# Antibody substitutions against a Massilia AlpA family regulator

The target is an AlpA family transcriptional regulator from Massilia, possibly a single domain of it.

Target sequence: MIQNDHLIPVTKVASILGIGVSTAWLWCTTKAGFPIPMRLSPKCTRWSLNEVNSFAEGLKLARYCG

Starting antibody Fv, with heavy chain (HC) and light chain (LC) each numbered sequentially: VH: QVQLVQSGAEVKKPGASVKLSCKASGYGFYVSPIHWVRQAPGQSLEWLGWIKMYSGRTQYSQKFQDRVTITRDTSARTSYMELSSLRSGDTAVYFCARPDPFAERLPPDYWGKGTLVTVSS VL: DIQMTQSPDSLAVSLGERATINCKSSQSLFNSIPGKNALAWYQQKPGQPPKVLIYWASNRASGVPDRFSASGSGTDFTLTISSLQAADVAVYYCHQSYNYRSTFGQGTKVEIK

The two are predicted to dock like this:
């Protein structure tokens, strides 16, 4: 099933992950597993909502398993 | 604590395909990609690509993109790498590797022992 | 893909002397966030997988002796072994991880003269 996806800004990424906006920008380039952004224009960077949700679920699973 | 366990050695004929496996322990593997890297005897390391286990999203080396496919089975905690149209130059040790899932670094830290693939007629 | 070129291809150095390895990338590896270059150095001994020595162009990985140091930015990078020891005989690779991709240099073999 192909799920409808949305392109979300960094503020929504940060909100979903429970982190600061500056941390989201930092993780974007420093955390190997972080969702890859799309640069729609020089001042417009967006993420896949589906990918961010999947990453968030992965973080929850990693926390429970150590 | 995270271990990468790779499948056993393979012998293939030119023109065949090979599918290798790499099993990761622990849920930490969900948040970092698994890389595939090969090394022909006496030669340099060559990056083939990576896969993010949580999404299945991949990136492939430009050199290998037409012949390599990296997949995963999240329930088995396993990544697979398939290389098609094998030739003698594909004889190599194939490694899987992953970055530390909790570090703010990009290069792989944890490496499997590698799988030897021999392509000969 | 970003090409990584190391020099020299091989290097013979007397025990206790300095070994210097250079790496050039075909384009800048600098990320404005976090203000660092996405360049690593690996050591590989025979029959073993590679071991990371340096992250972010200059940061030593845990457990790596301080005789290993690295510097550089943009497209030009250097790994230095200040006083070569027998345990340092290996092949050394630079590695870039810029823009969600990865490339290794061709490697530099370091031997005792």
């Amino acid at each position: 099933m192909i799920q409808n996806d949305h392109l979300i800004p960094v503020t929504k990424v940060a909100s979903i992950l429970g982190i600061g906006v500056s941390t989201a920008w930092l993780w974007c380039t420093t955390k190997a597993g972080f969702p890859i952004p799309m640069r729609l224009s020089p001042k417009c960077t967006r993420w896949s909502l589906n990918e961010v949700n999947s990453f968030a679920e992965g973080l929850k699973l990693a926390r429970y398993c150590g | 604590q995270v271990q990468l366990v790779q499948s056993g050695a393979e012998v293939k004929k030119p023109g065949a395909s090979v599918k290798l496996s790499c099993k990761a322990s622990g849920y930490g593997f969900y948040v970092s990609p698994i890389h595939w890297v090969r090394q022909a005897p006496g030669q340099s390391l060559e990056w083939l690509g990576w896969i993010k286990m949580y999404s299945g999203r991949t990136q492939y080396s430009q050199k290998f993109q037409d012949r390599v496919t990296i997949t995963r089975d999240t329930s088995a905690r396993t990544s697979y790498m398939e290389l098609s149209s094998l030739r003698s130059g594909d004889t190599a040790v194939y490694f899987c590797a992953r970055p530390d899932p909790f570090a703010e670094r990009l290069p792989p830290d944890y490496w499997g022992k590698g799988t030897l693939v021999t392509v000969s007629s | 893909d970003i090409q990584m070129t190391q020099s020299p291809d091989s290097l013979a150095v007397s025990l206790g002397e300095r070994a210097t390895i250079n790496c050039k990338s075909s384009q800048s590896l600098f990320n404005s966030i976090p203000g660092k270059n996405a360049l690593a150095w690996y050591q590989q001994k025979p029959g073993q997988p590679p071991k990371v020595l340096i992250y972010w162009a200059s940061n030593r990985a845990s457990g790596v002796p301080d005789r290993f140091s690295a510097s550089g930015s943009g497209t030009d990078f250097t790994l230095t072994i200040s006083s070569l020891q027998a345990a340092d005989v290996a092949v050394y690779y630079c590695h870039q991880s810029y823009n969600y991709r990865s490339t290794f240099g061709q490697g530099t073999k370091v031997e005792i003269k």

All structures and binding effects here are computed, not measured.

## Heavy-chain loops and CDR-L1

Step 1 combines HC Y54→T/E104→R and is predicted to impair binding. In the starting design, HC Y54 (CDR-H2) hydrogen-bonds to the target's G33 backbone and lies against its E51, S54 and F55, while HC E104 (CDR-H3) hydrogen-bonds to target W27. The variant cannot be placed reliably, and the effects of removing a ring and reversing a charge cannot be separated. The starting sequence remains the working design.

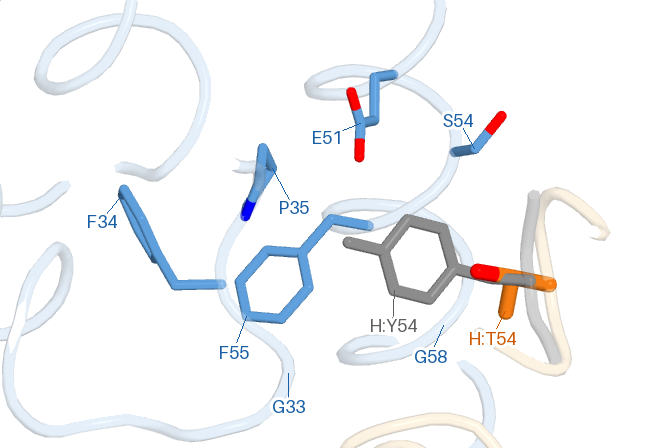
HC Y54→T overlaid on the earlier pose near target G33, E51, S54 and F55, with the old side chain gray, the new one orange and target residues blue. The close-ups each come from a single predicted structure, whose polar contacts are dashed; the text goes by what most predictions agree on, which may be fewer bonds.

Step 2, HC Y54→T/LC P34→H, is also inferior by the score and is dropped. LC P34 in CDR-L1 originally rests on target T30, but the variant yields no dependable pose. The threonine shared with step 1 is a plausible cause, being too short to cover the tyrosine's surface, although neither step isolates it.

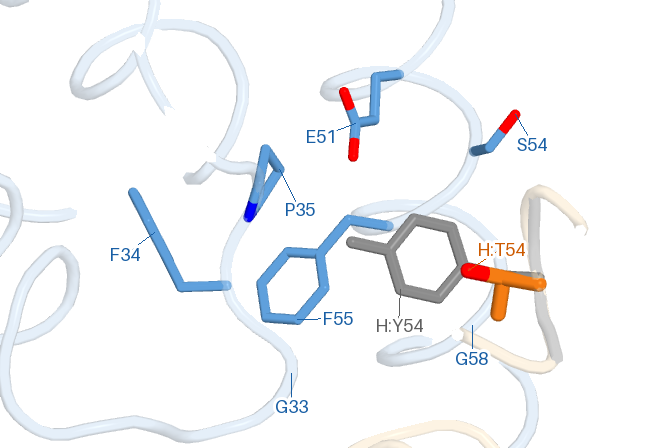
HC Y54→T superimposed on the earlier pose beside target G33 to P35, E51, S54 and F55.

For HC G28→R in step 3, the predicted effect is negative. This CDR-H1 glycine only grazes target A62, and with arginine the binding geometry becomes uncertain. The loop may need glycine's flexibility or lack room for a long, charged side chain, and the working design keeps glycine.

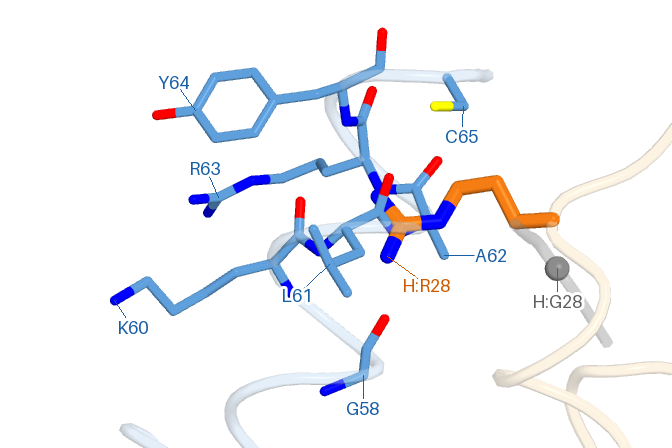
HC G28→R overlaid on the earlier pose near target G58 and K60 to C65.

Step 4, LC S32→P, is computed to be about neutral and is not adopted. Neither residue makes a lasting contact with the target, and CDR-L1 apparently tolerates a more constrained backbone here.

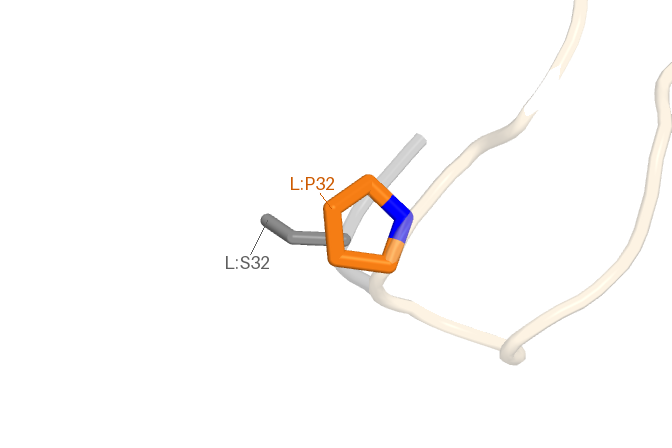
LC S32→P, with no target residue close enough to draw.

## CDR-H2 and the target loop around G33

In step 5, HC K52→L is predicted to improve binding greatly. The lysine contacts target G33 and hydrogen-bonds to the backbone of target F34. Leucine gives up that bond, keeps the G33 contact and adds packing against target I36. A branched hydrocarbon probably suits this largely nonpolar patch because it covers the surface without the cost of burying a charge. HC L52 enters the working design.

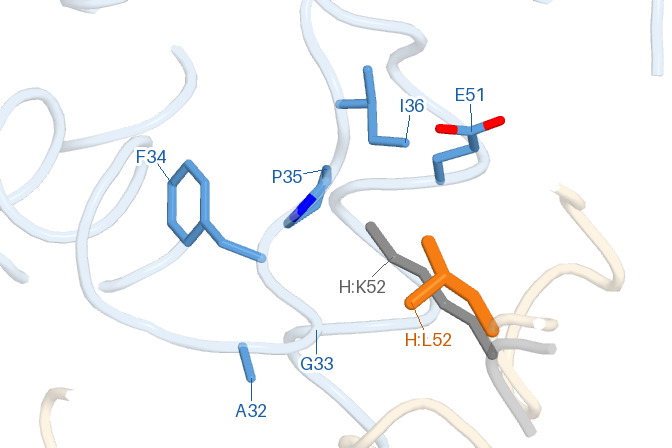
HC K52→L beside target A32 to I36 and E51.

HC Y54→F, in step 6, is computed to be strongly unfavorable, so tyrosine stays. Removing the hydroxyl eliminates the hydrogen bond to the target's G33 backbone. The ring leaves target P35, E51 and F55, remains against target S54, and settles along the helix at target E57, G58 and L61.

HC Y30 gains contact with target L61, but HC S55 loses target E51, HC R57 loses its bond to the target's I36 backbone, and HC F102 loses target A62. The hydroxyl appears to hold the ring in a position that organizes the neighboring contacts. Threonine's hydroxyl, much closer to the main chain, would be unlikely to reach the same partner.

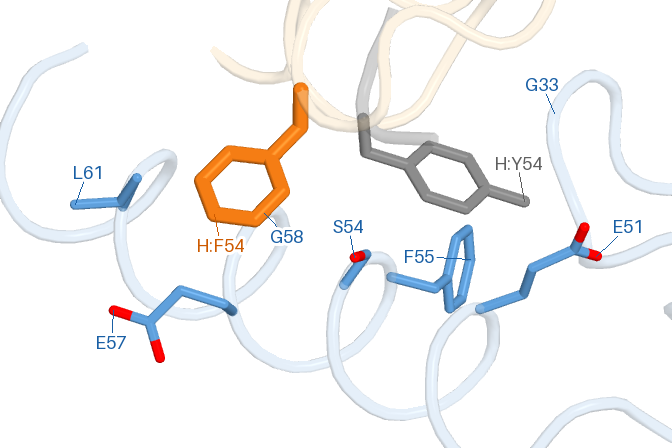
HC Y54→F with target G33, E51, S54, F55, E57, G58 and L61.

## Light-chain loops and CDR-H1

Step 7 introduces LC P34→Y, which is far inferior by the score and is discarded. The proline's contact with target T30 gives way to a complex with no well-defined arrangement. A compact residue that stiffens CDR-L1 may fit here better than an aromatic ring, a reading also compatible with the histidine in step 2.

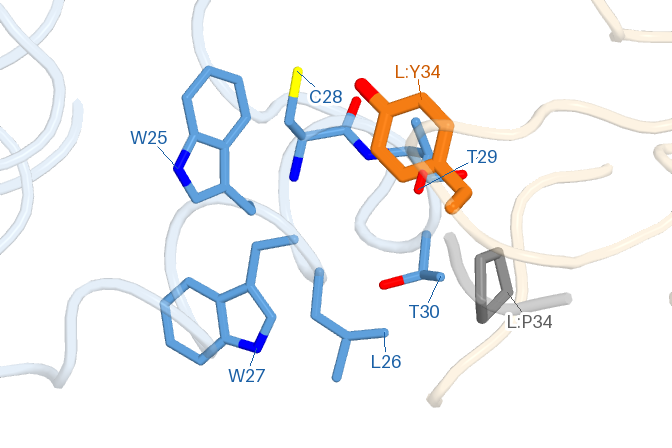
LC P34→Y superimposed on the earlier pose next to target W25 to T30.

The predicted effect of LC W56→F in step 8 is negligible. Both rings sit against target T30 from CDR-L2, suggesting that the smaller one suffices. Elsewhere, HC L106 gains contact with target T29 and LC Y100 loses its hydrogen bond to the target's C28 backbone. The working design retains tryptophan.

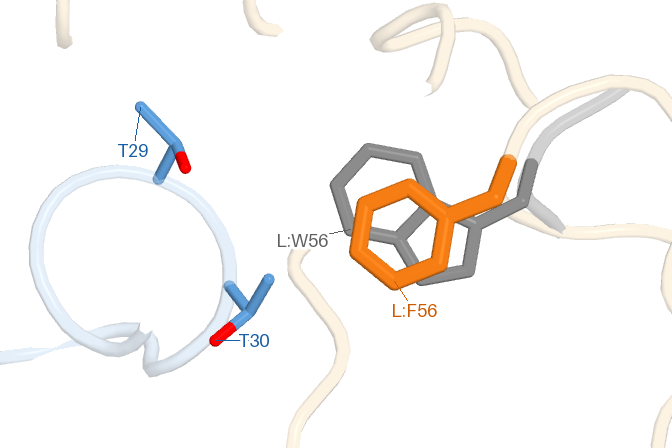
LC W56→F beside target T29 and T30.

Step 9, HC V31→N/LC Y100→H, is roughly level by the score and is not carried forward. In CDR-H1, asparagine preserves valine's packing on target F55 and G58 and adds a hydrogen bond to the F55 backbone. In CDR-L3, histidine keeps target I36 but loses target P37 and the bond to the target's C28 backbone. HC Y54 and S55 also lose contact with target E51, and HC R57 no longer bonds to the target's I36 backbone. Gains and losses may cancel, but the individual effects are unknown.

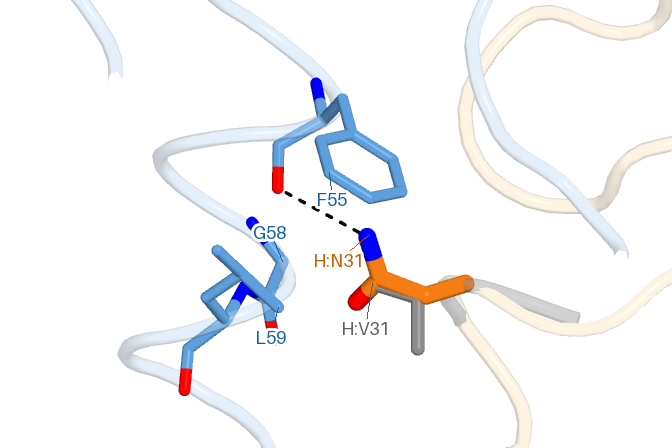
HC V31→N with target F55, G58 and L59.

## CDR-H3

In step 10, HC P101→S is predicted to leave binding essentially unchanged, and proline is kept. Either residue only brushes target K31, so this ring seems to contribute little.

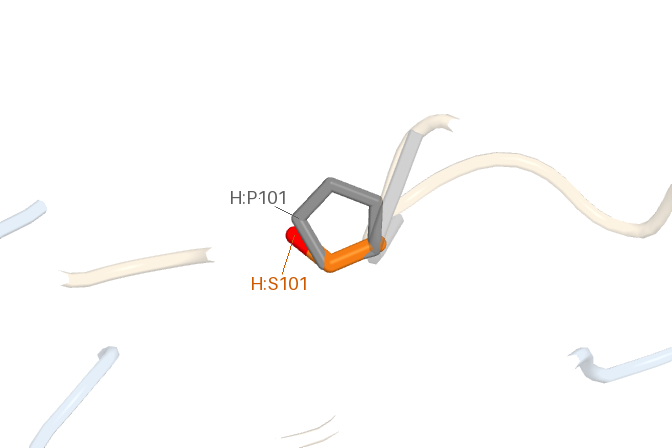
HC P101→S, with no target residue near enough to show.

Step 11, HC P99→S, is computed to be highly unfavorable and is set aside. This proline packs against target A32, and the serine variant has no trustworthy pose. Serine is more polar and more flexible, so it may both weaken that small hydrophobic contact and loosen the base of CDR-H3.

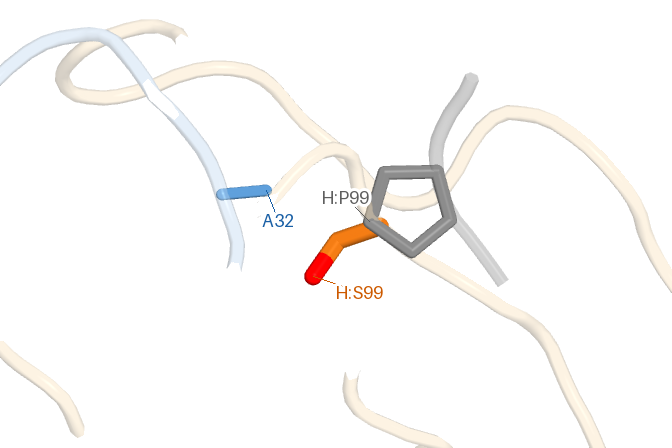
HC P99→S overlaid on the earlier pose beside target A32.

For HC E104→P in step 12, the predicted effect is strongly negative, and glutamate stays. The hydrogen bond to target W27 disappears, and proline makes only marginal contact with target T30. HC R57 also loses its bond to the target's I36 backbone. Proline's short reach or its constraint on the loop may matter, since this substitution does more than remove a polar group.

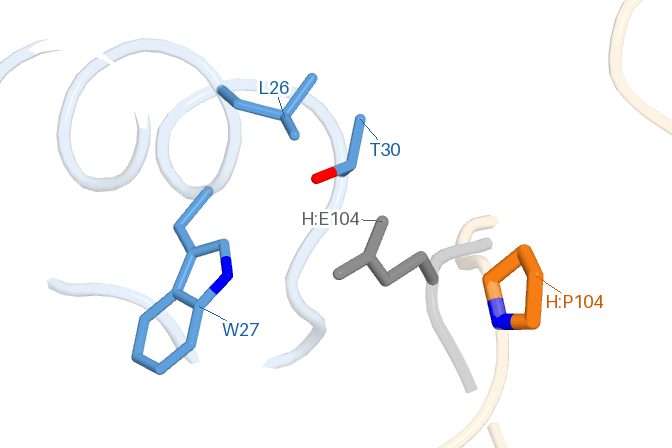
HC E104→P near target L26, W27 and T30.

## CDR-H1 and CDR-H3

HC P33→Q, in step 13, is computed to be favorable and joins the working design. Like proline, this CDR-H1 glutamine packs on target A32, but it also hydrogen-bonds to that residue's backbone. The HC F102 backbone gains a hydrogen bond to target K31, while HC Y27 loses contact with target C65. The benefit plausibly comes from better polar pairing with the target loop, which proline's side chain cannot provide.

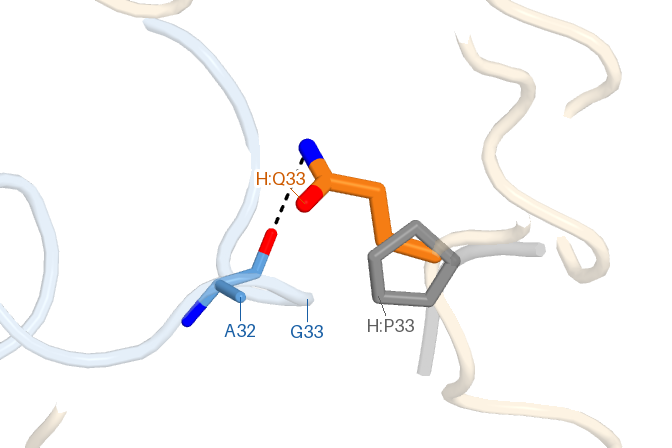
HC P33→Q beside target A32 and G33.

Step 14, HC R105→T, is predicted to impair binding, so arginine is retained. Both residues form the same main-chain hydrogen bond with the backbone of target T30, and the contacts do not explain the difference. Threonine's branching close to the backbone could be less suited to the shape of CDR-H3.

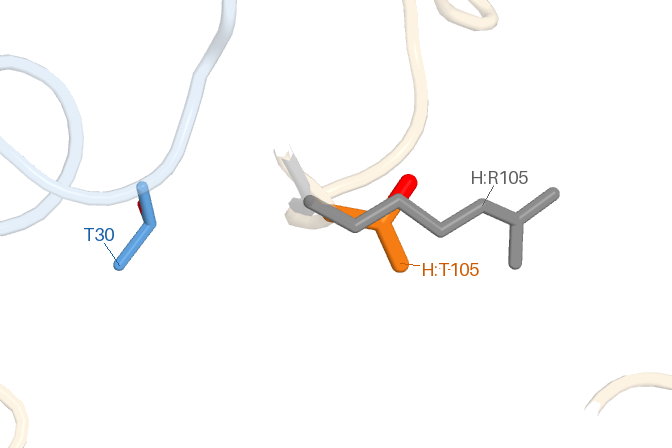
HC R105→T next to target T30.

In step 15, HC Y27→K/Y30→H is superior by the score, and both substitutions pass into the working design. HC K27 touches target G66, as the tyrosine did, and HC H30 preserves the contacts with target G58 and L61. These unchanged partners offer no clear explanation. More polar side chains may suit this end of CDR-H1, but neither substitution can be credited alone.

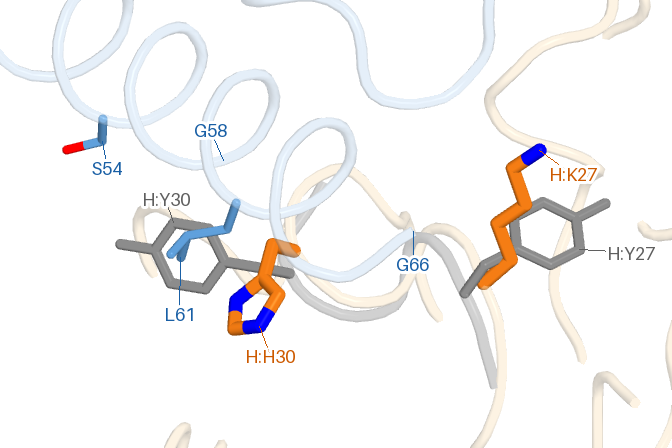
HC Y27→K/Y30→H with target S54, G58, L61 and G66.

Step 16, HC E104→L, is computed to be about neutral and is not adopted. Glutamate hydrogen-bonds to target W27 and lies against target T30 and K31, whereas leucine packs on target L26 and K31. The backbone hydrogen bond to target K31 shifts from HC F102 to HC P101. Nonpolar packing can apparently compensate for the W27 bond, so losing that bond is unlikely to be the whole explanation for step 12.

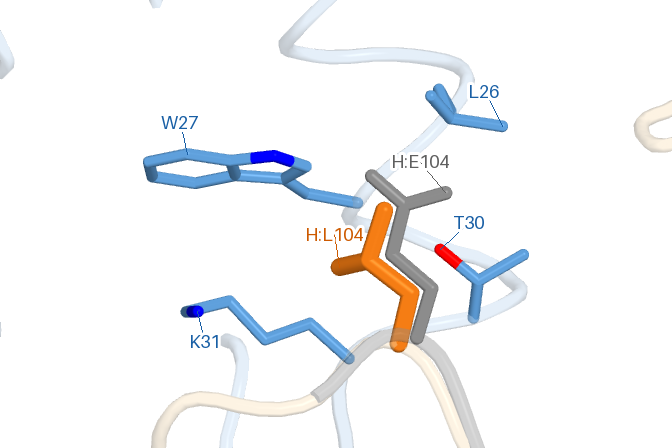
HC E104→L with target L26, W27, T30 and K31.

## The complete interface

The best design is the one from step 15, carrying HC Y27→K/Y30→H/P33→Q/K52→L with the LC unchanged. It is predicted to bind far better than the starting design, and its interface is modelled with confidence.

Final sequence: VH: QVQLVQSGAEVKKPGASVKLSCKASGKGFHVSQIHWVRQAPGQSLEWLGWILMYSGRTQYSQKFQDRVTITRDTSARTSYMELSSLRSGDTAVYFCARPDPFAERLPPDYWGKGTLVTVSS VL: DIQMTQSPDSLAVSLGERATINCKSSQSLFNSIPGKNALAWYQQKPGQPPKVLIYWASNRASGVPDRFSASGSGTDFTLTISSLQAADVAVYYCHQSYNYRSTFGQGTKVEIK

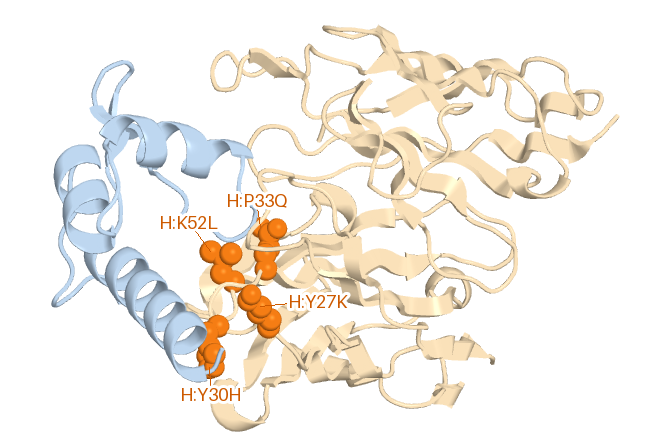
The whole final complex, with the target pale blue, the binder pale orange and side chains that differ from the start as orange spheres.

The predictions favor a binder that covers the target's loop from K31 to P37 with nonpolar packing and hydrogen bonds to its backbone. Leucine is preferred to lysine at HC 52, over target G33. HC 54 calls for tyrosine, whose hydroxyl bonds to the G33 backbone while its ring meets the target helix at E51, S54 and F55. Target A32 is best served by proline at HC 99 and glutamine at HC 33, although the final model shows the glutamine's packing without its hydrogen bond. HC S55 and R57 supply polar partners for target E51, and HC W50 and LC Y100 cover target I36.

Around target T30, the predictions favor keeping LC P34 and HC R105, with either tryptophan or phenylalanine at LC 56 and either glutamate or leucine at HC 104. Toward the target's C terminus, they favor HC K27 and H30 as a pair, with glycine at HC 28.

The largest predicted penalties, and so the main changes to avoid, come from removing the HC Y54 hydroxyl, replacing HC P99 with serine, putting tyrosine at LC 34 and putting proline at HC 104. Arginine at HC 28 and threonine at HC 105 are also disfavored.